The binder covered a patch of loops near the N-terminus of its target, an N-acetyltransferase, where charged and polar side chains lay among aromatic and aliphatic ones. All structures and changes in binding described here were computed, not measured.

Target sequence: MQKTDFYIHSSSFIDENVSIGKGTSIWHFCHISEGAEIGEHCNIGQNVFIGKNVKIGNGVKIQNNVCLFDGVEIKDDVFIGPSVVFTNILTPRAFINRRTEFLTTTVEKGASIGANSTIICGNTIGEYALIGAGSVLTKSVCDFELWYGNPAQKKGMVNKLGEKIKG

Starting binder, a 119-residue nanobody: QWQLVESGGGLVQAGGSLRLSCTASGFTFSEYVMGWYRQTAGNEREWVAFIASDGSSSYADSVKGRFTISRDNAKNTVYLQMNSLKPEDTAVYYCATYYIINGKAKAYWGQGTPVTVSS

In silico complex, binder last:
């Protein structure tokens, strides 16, 4: 039996070689894949998939129905809203194995992604950036930027509290 | 063999307070998260609070601000201080921890201590 200085609901499943930090909670119907690393004091919602070797920092909040596939990296204090989707292949085809062609996504410290947004692979979301709910993000975002829409466009800047600055 | 033994339950009037205790044995207590759950007749157990080895804690919304979970790792004991009790807090309270076996999380439960809050 493995020691558990973290909570995990009995409906969830953890593959081998998973690292989970103290004080983290993992709720219902999650699957944490082999080699995944989850930091301390995270809150992982219901029906969350964490792919192989995915790295998640400390103090991260991941809401319900999120899949983090291989190639996604989540830094400290990130918020990921419910039903956010990350892609990892630009040109998927069911009849072509393109697992070696995935593009990475990095969500930097303190960034927030609003509910029901789609994050196209190959982009970086900068520190403390805020992606509005329902967005389709197709480009990288600089630190403290506010983006939303489909396709998402820069709409301004925010402070660390997520408040719009200079209008 | 793991054991979790709850105590401190009883009858209390609404607005009152109770402190529950749970003493653990058979495992390295300081390396495990501890929790409290509660159950009313005919319903599933409901999560109340968790506390990690470093004292970091989380609470269900229904008890935030009224209940406090704490632990004494030297005494292998976890506590639940319940203040401003309401009739809807009436339940059997269970101490819990959990372990991983074959990739699955399994809960380990105490026997429970009943709490009745009268109006």
């Amino acid at each position: 039996m493995q020691k558990t200085d973290f909570y995990i609901h009995s409906s969830s499943f953890i593959d081998e070689n998973v690292s989970i930090g103290k004080g983290t909670s993992i709720w219902h119907f999650c699957h944490i894949s082999e080699g995944a690393e989850i930091g301390e004091h995270c809150n992982i919602g219901q029906n969350v998939f964490i792919g192989k070797n995915v790295k998640i920092g400390n103090g991260v909040k991941i809401q319900n129905n999120v899949c983090l596939f291989d190639g996604v990296e989540i830094k400290d204090d990130v918020f990921i809203g419910p039903s956010v989707v990350f892609t990892n292949i630009l040109t998927p085809r069911a009849f072509i194995n393109r697992r070696t062609e995935f593009l990475t996504t990095t969500v930097e410290k303190g960034a927030s992604i609003g509910a029901n947004s789609t994050i196209i692979c190959g982009n970086t979301i900068g520190e403390y950036a805020l992606i509005g709910a329902g967005s389709v993000l197709t480009k990288s975002v600089c630190d403290f930027e506010l983006w939303y829409g489909n396709p998402a466009q820069k709409k301004g800047m925010v402070n660390k509290l997520g408040e719009k600055i200079k209008g | 063999q793991w054991q979790l033994v709850e105590s401190g339950g009883g009858l209390v009037q609404a607005g009152g307070s109770l402190r529950l205790s749970c003493t653990a044995s058979g495992f390295t207590f300081s390396e495990y998260v501890m929790g409290w759950y509660r159950q009313t007749a005919g319903n599933e157990r409901e999560w109340v609070a968790f506390i990690a080895s470093d004292g970091s804690s989380s609470y269900a919304d229904s008890v935030k601000g009224r209940f406090t979970i704490s632990r004494d790792n030297a005494k292998n004991t976890v506590y639940l201080q319940m203040n401003s009790l309401k009739p809807e807090d009436t339940a059997v309270y269970y101490c819990a921890t959990y372990y991983i076996i074959n990739g699955k999380a399994k809960a380990y439960w105490g026997q429970g201590t009943p709490v009745t809050v009268s109006s």

Numbering ran sequentially along each chain, with no antibody scheme. In the starting model, the binder's CDR1 lay along target residues K3 to F6, and CDR2 met target D5, Y7, K22 and H41. CDR3 touched scattered target residues between M1 and I14. From the binder's framework, W2 rested on target M1 and W47 on target W27. Each round compared one substitution with the parent sequence, meaning the best design up to that point.

Round 1 tested Y99L in CDR3, where the tyrosine lay against target M1. By the model's reckoning, the variant was a far weaker binder than the parent sequence. It could not be placed reliably on the target, so there were no new contacts to read. Leucine may have been a poor stand-in because it lacks any polar group.

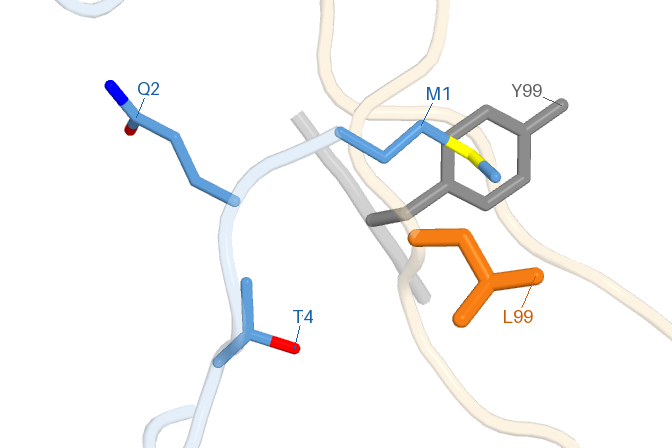
Y99L is overlaid on the parent pose near target M1, Q2 and T4, with the old side chain gray, the new one orange and the target's residues blue. Only one of the repeated predictions is pictured each time, with dashes for its possible hydrogen bonds; the text follows the consensus of the predictions, so the two can differ.

Round 2 made Y32R in CDR1, replacing a ring that rested on target K3. The variant was predicted to bind the target far worse. Its binding mode was uncertain, but the loss of an aromatic face for the target to lie against was a plausible cause, perhaps compounded by a positive charge near the lysine.

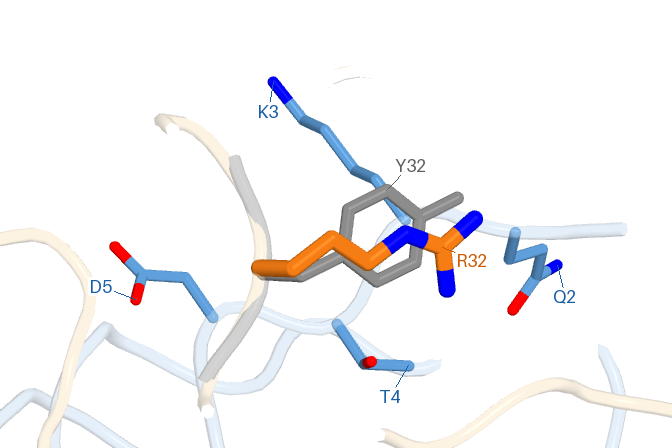
Y32R is overlaid on the parent pose beside target Q2, K3, T4 and D5.

Round 3 returned to the tyrosine over target M1 with Y99E. The binder bearing Y99E was predicted to engage the target more tightly than the parent sequence, and it became the new parent. E99 only grazed target T4, and binder W2 lost its contact with target M1, while binder K104 gained a hydrogen bond to the backbone of target S10. The benefit may therefore have come from a small resettling of CDR3. Taken with the leucine result, it suggested a position that suited a polar side chain.

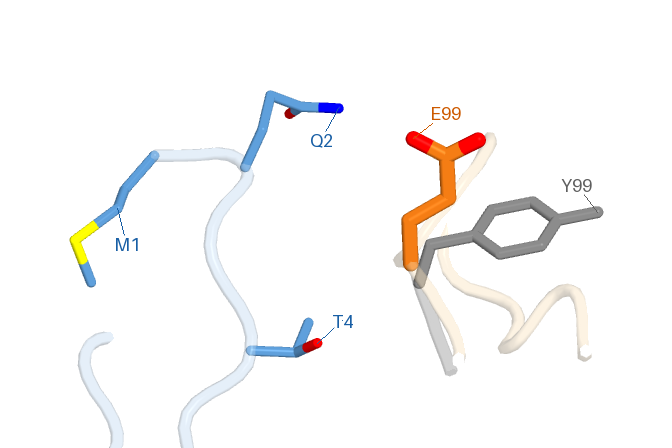
Y99E is shown with target M1, Q2 and T4.

Round 4 tried I100A in CDR3, shortening an isoleucine that sat against target T4 in the new parent. According to the prediction, I100A made the binder far worse at holding the target. No dependable complex emerged. A lone methyl group was probably too small to supply the packing that isoleucine had provided.

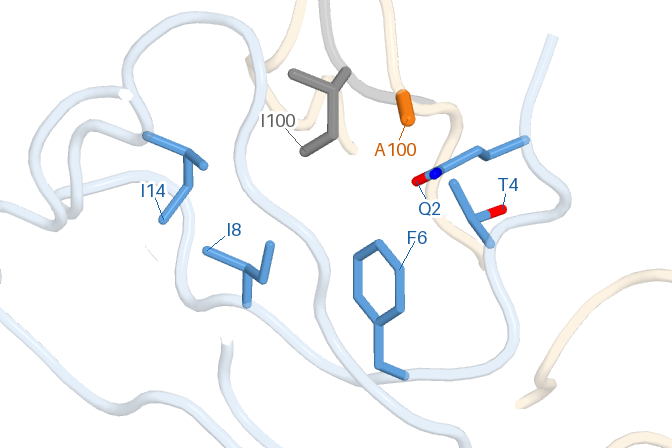
I100A is shown with target Q2, T4, F6, I8 and I14.

Round 5 changed the same contact with target T4 through I100T. The model rated this variant a much weaker binder than the parent sequence and left its placement unresolved. Threonine keeps the branched shape but is shorter and carries a hydroxyl, so branching alone seemed insufficient without the full nonpolar surface.

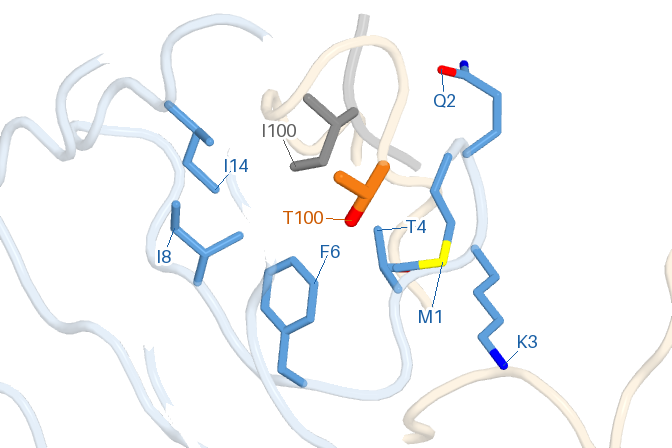
I100T is overlaid on the parent pose among target residues including T4, F6, I8 and I14.

Round 6 introduced G103N in CDR3, where the glycine formed a backbone-to-backbone hydrogen bond with target I14. The variant was computed to bind far worse, and its position on the target was unclear. Glycine allows close approach and unusual backbone angles, and a side chain may have interfered with either.

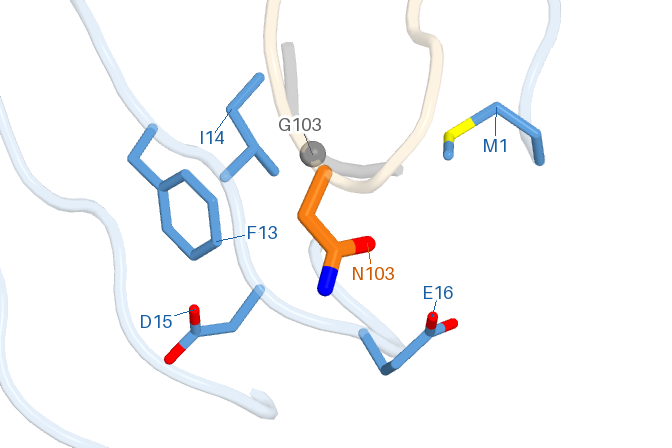
G103N is shown with target M1, F13, I14, D15 and E16.

Round 7 tested Y32N, removing a tyrosine that in this parent leaned on target T4. The binder bearing Y32N was expected to engage the target far less tightly than the parent sequence. There was no trustworthy structure to inspect. Since neutral asparagine fared poorly just as arginine had, the missing ring was a likelier common cause than charge.

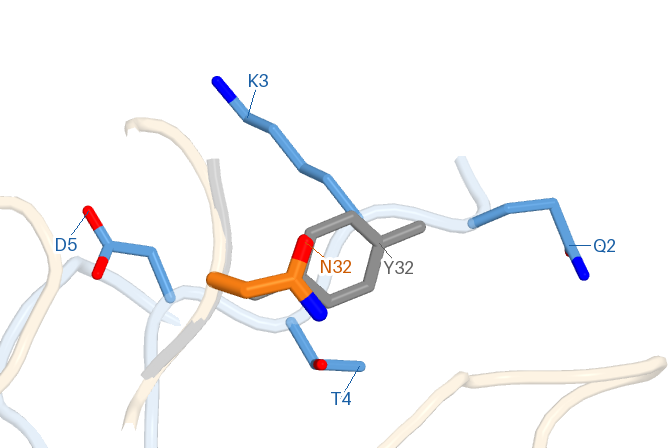
Y32N is overlaid on the parent pose beside target Q2, K3, T4 and D5.

Round 8 made E31Y in CDR1, where the glutamate lay along target K3. The prediction had E31Y making the binder much worse at holding the target, with no settled arrangement of the two chains. The substitution removed a negative charge beside a lysine, which may have cost an electrostatic attraction.

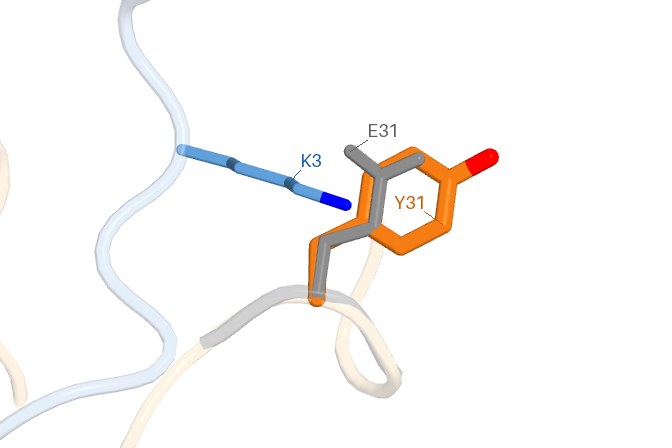
E31Y is overlaid on the parent pose next to target K3.

Round 9 applied G103E to the glycine paired with the backbone of target I14. By the model's estimate, the variant was a far weaker binder than the parent sequence. Its contacts could not be assigned with confidence. Crowding or strain at the backbone pairing was again a reasonable guess, and nearby target E16 could have added repulsion.

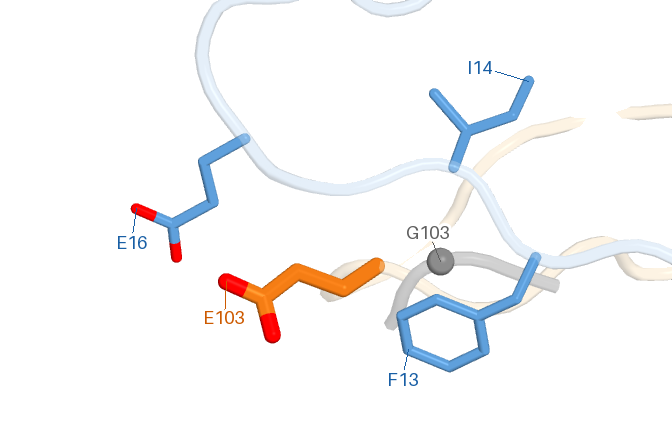
G103E is overlaid on the parent pose near target F13, I14 and E16.

Round 10 tried E31L at the glutamate beside target K3. The variant was predicted to bind the target far worse and found no convincing fit. Leucine could in principle lie along the lysine's hydrocarbon stem, so the result suggested that nonpolar contact was no substitute for the carboxylate.

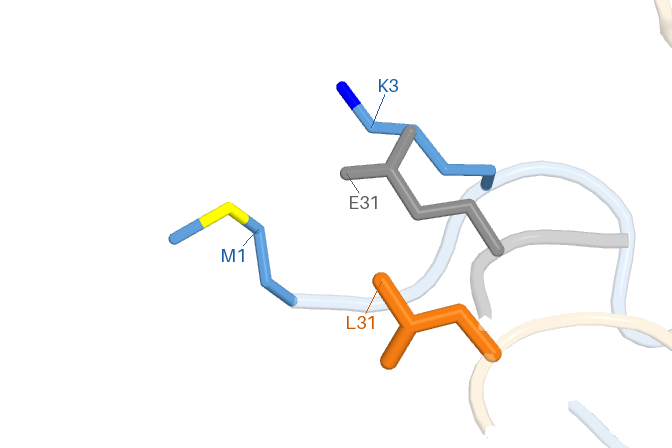
E31L is shown with target M1 and K3.

Round 11 introduced V33Y in CDR1. The valine's backbone was hydrogen-bonded to that of target T4, and the residue nestled against target D5 and F6. The binder bearing V33Y was modelled as engaging the target less tightly than the parent sequence. Y33 kept those interactions and also reached target Y7 and G23, so the contacts did not explain the decline. The larger ring may have fitted only with some strain.

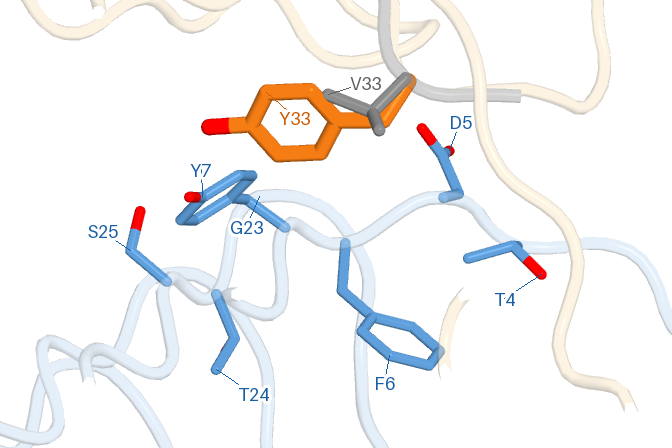
V33Y is shown among target residues including T4, D5, F6, Y7 and G23.

Round 12 tested G103S, giving a small side chain to the residue that bonded with the main chain of target I14. According to the prediction, G103S left the binder far worse at holding the target. The complex was too uncertain to interpret. With serine rejected alongside asparagine and glutamate, the position appeared to need glycine itself.

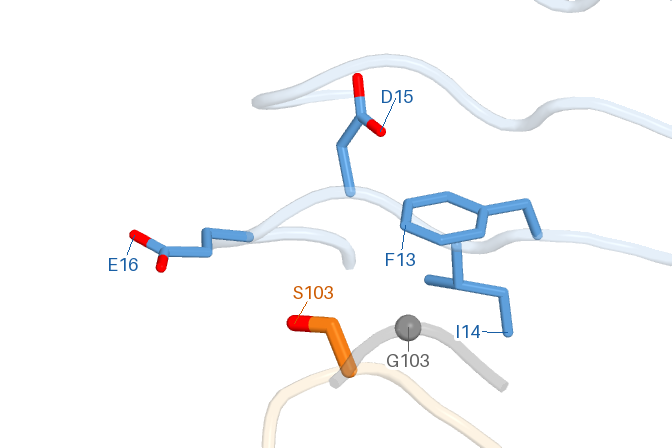
G103S is overlaid on the parent pose near target F13, I14, D15 and E16.

Round 13 made F50W in CDR2, where the phenylalanine touched target Y7 and S25. By the model's reckoning, the variant was a far stronger binder than the parent sequence, and Y99E/F50W was carried forward as the parent. W50 kept both contacts and extended to target G23, while binder E31 gained a backbone-to-backbone hydrogen bond with target D5. The broader indole probably covered this patch more fully, since glycine and serine leave room for a flat ring, and it may have helped seat CDR1.

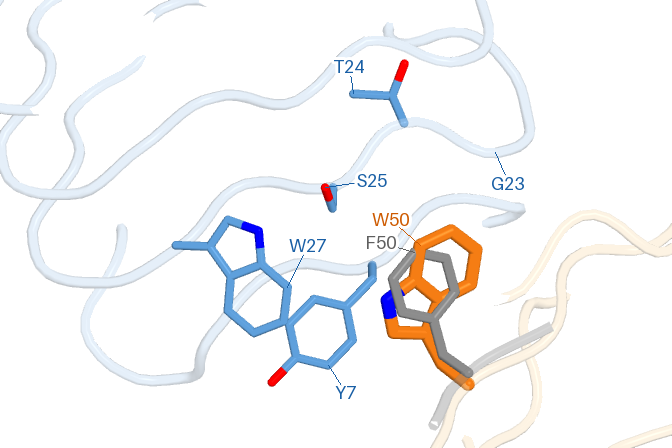
F50W is shown with target Y7, G23, T24, S25 and W27.

Round 14 tried I100W at the isoleucine still resting on target T4. The variant was computed to bind far worse than the new parent. W100 touched target Q2, I8 and I14 in place of T4. Binder Y98 lost its packing against target I8, and the hydrogen bonds from binder E31 to target D5 and from binder K104 to target S10 disappeared. The bulky ring apparently made room for itself at the expense of the surrounding interface.

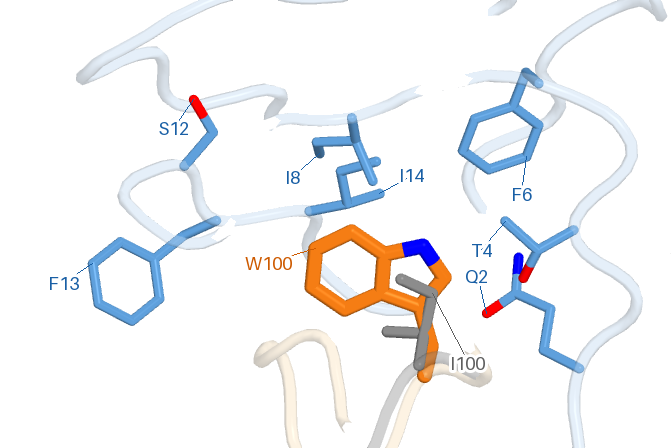
I100W is shown among target residues including Q2, T4, I8 and I14.

Round 15 introduced E31S, replacing the glutamate that lay on target K3 and paired with the backbone of target D5. The binder bearing E31S was predicted to engage the target less tightly than the parent sequence. S31 kept both interactions and added a backbone hydrogen bond to target T4. Lost charge was again the likely cost. The setback was milder than with tyrosine or leucine, although those had been tested on an earlier parent.

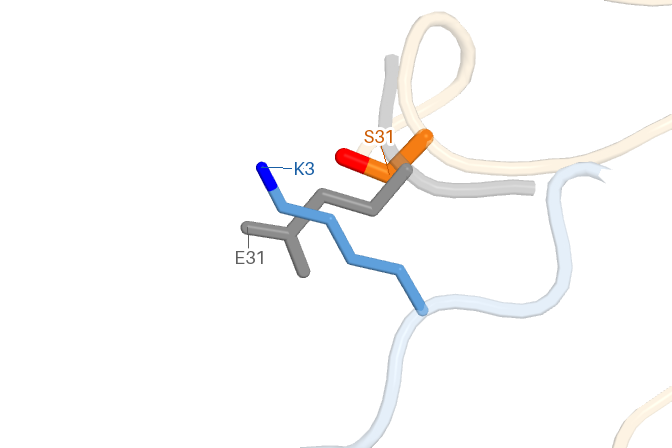
E31S is shown with target K3.

Round 16 tested I100R at the isoleucine contacting target T4. In the prediction, I100R made the binder far worse at holding the target, and no reliable bound arrangement was found. A long, charged side chain probably suited neither the space nor the nonpolar surroundings of target F6, I8 and I14.

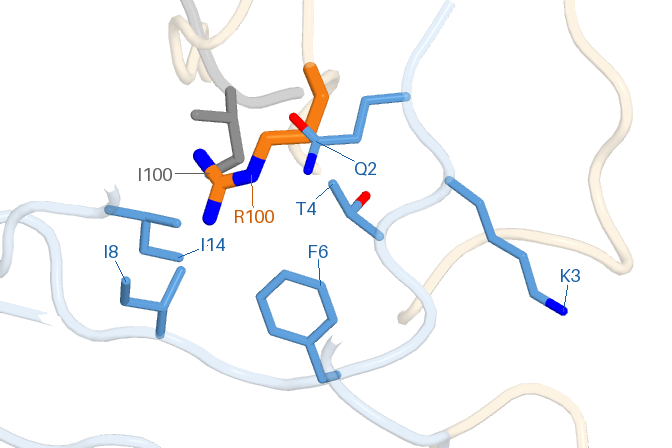
I100R is overlaid on the parent pose among target residues including K3, T4, F6, I8 and I14.

The highest-ranked design of the series was F50W/Y99E. It was predicted to bind far better than the starting nanobody, and its interface was modelled with moderate confidence.

Final sequence: QWQLVESGGGLVQAGGSLRLSCTASGFTFSEYVMGWYRQTAGNEREWVAWIASDGSSSYADSVKGRFTISRDNAKNTVYLQMNSLKPEDTAVYYCATYEIINGKAKAYWGQGTPVTVSS

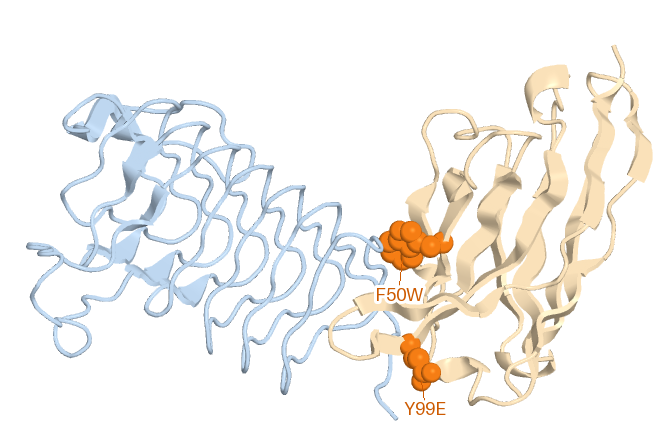
The whole final complex is shown with the target pale blue, the binder pale orange and the side chains of F50W/Y99E as orange spheres.

Against this target, the predictions favored a binder that paired its backbone with the N-terminal loops, through binder E31, V33 and G103, and supported that pairing with closely fitted side chains. Binder position 50 did best with a broad tryptophan ring over target Y7, G23 and S25. CDR1 favored an acidic residue at 31 beside target K3, an aromatic at 32 and a compact valine at 33. CDR3 favored glutamate at 99 despite little direct contact, a mid-sized nonpolar isoleucine at 100 against target T4, and glycine at 103. Binder W47, S53, D54, Y98 and K104 also carried the modelled interface but were never varied.

The predictions argued against giving position 103 a side chain, removing the charge at 31 or the ring at 32, placing leucine at 99, or making 100 smaller, more polar or bulkier. They also disfavored large rings at 33 and 100, where reaching more of the target came with weaker predicted binding.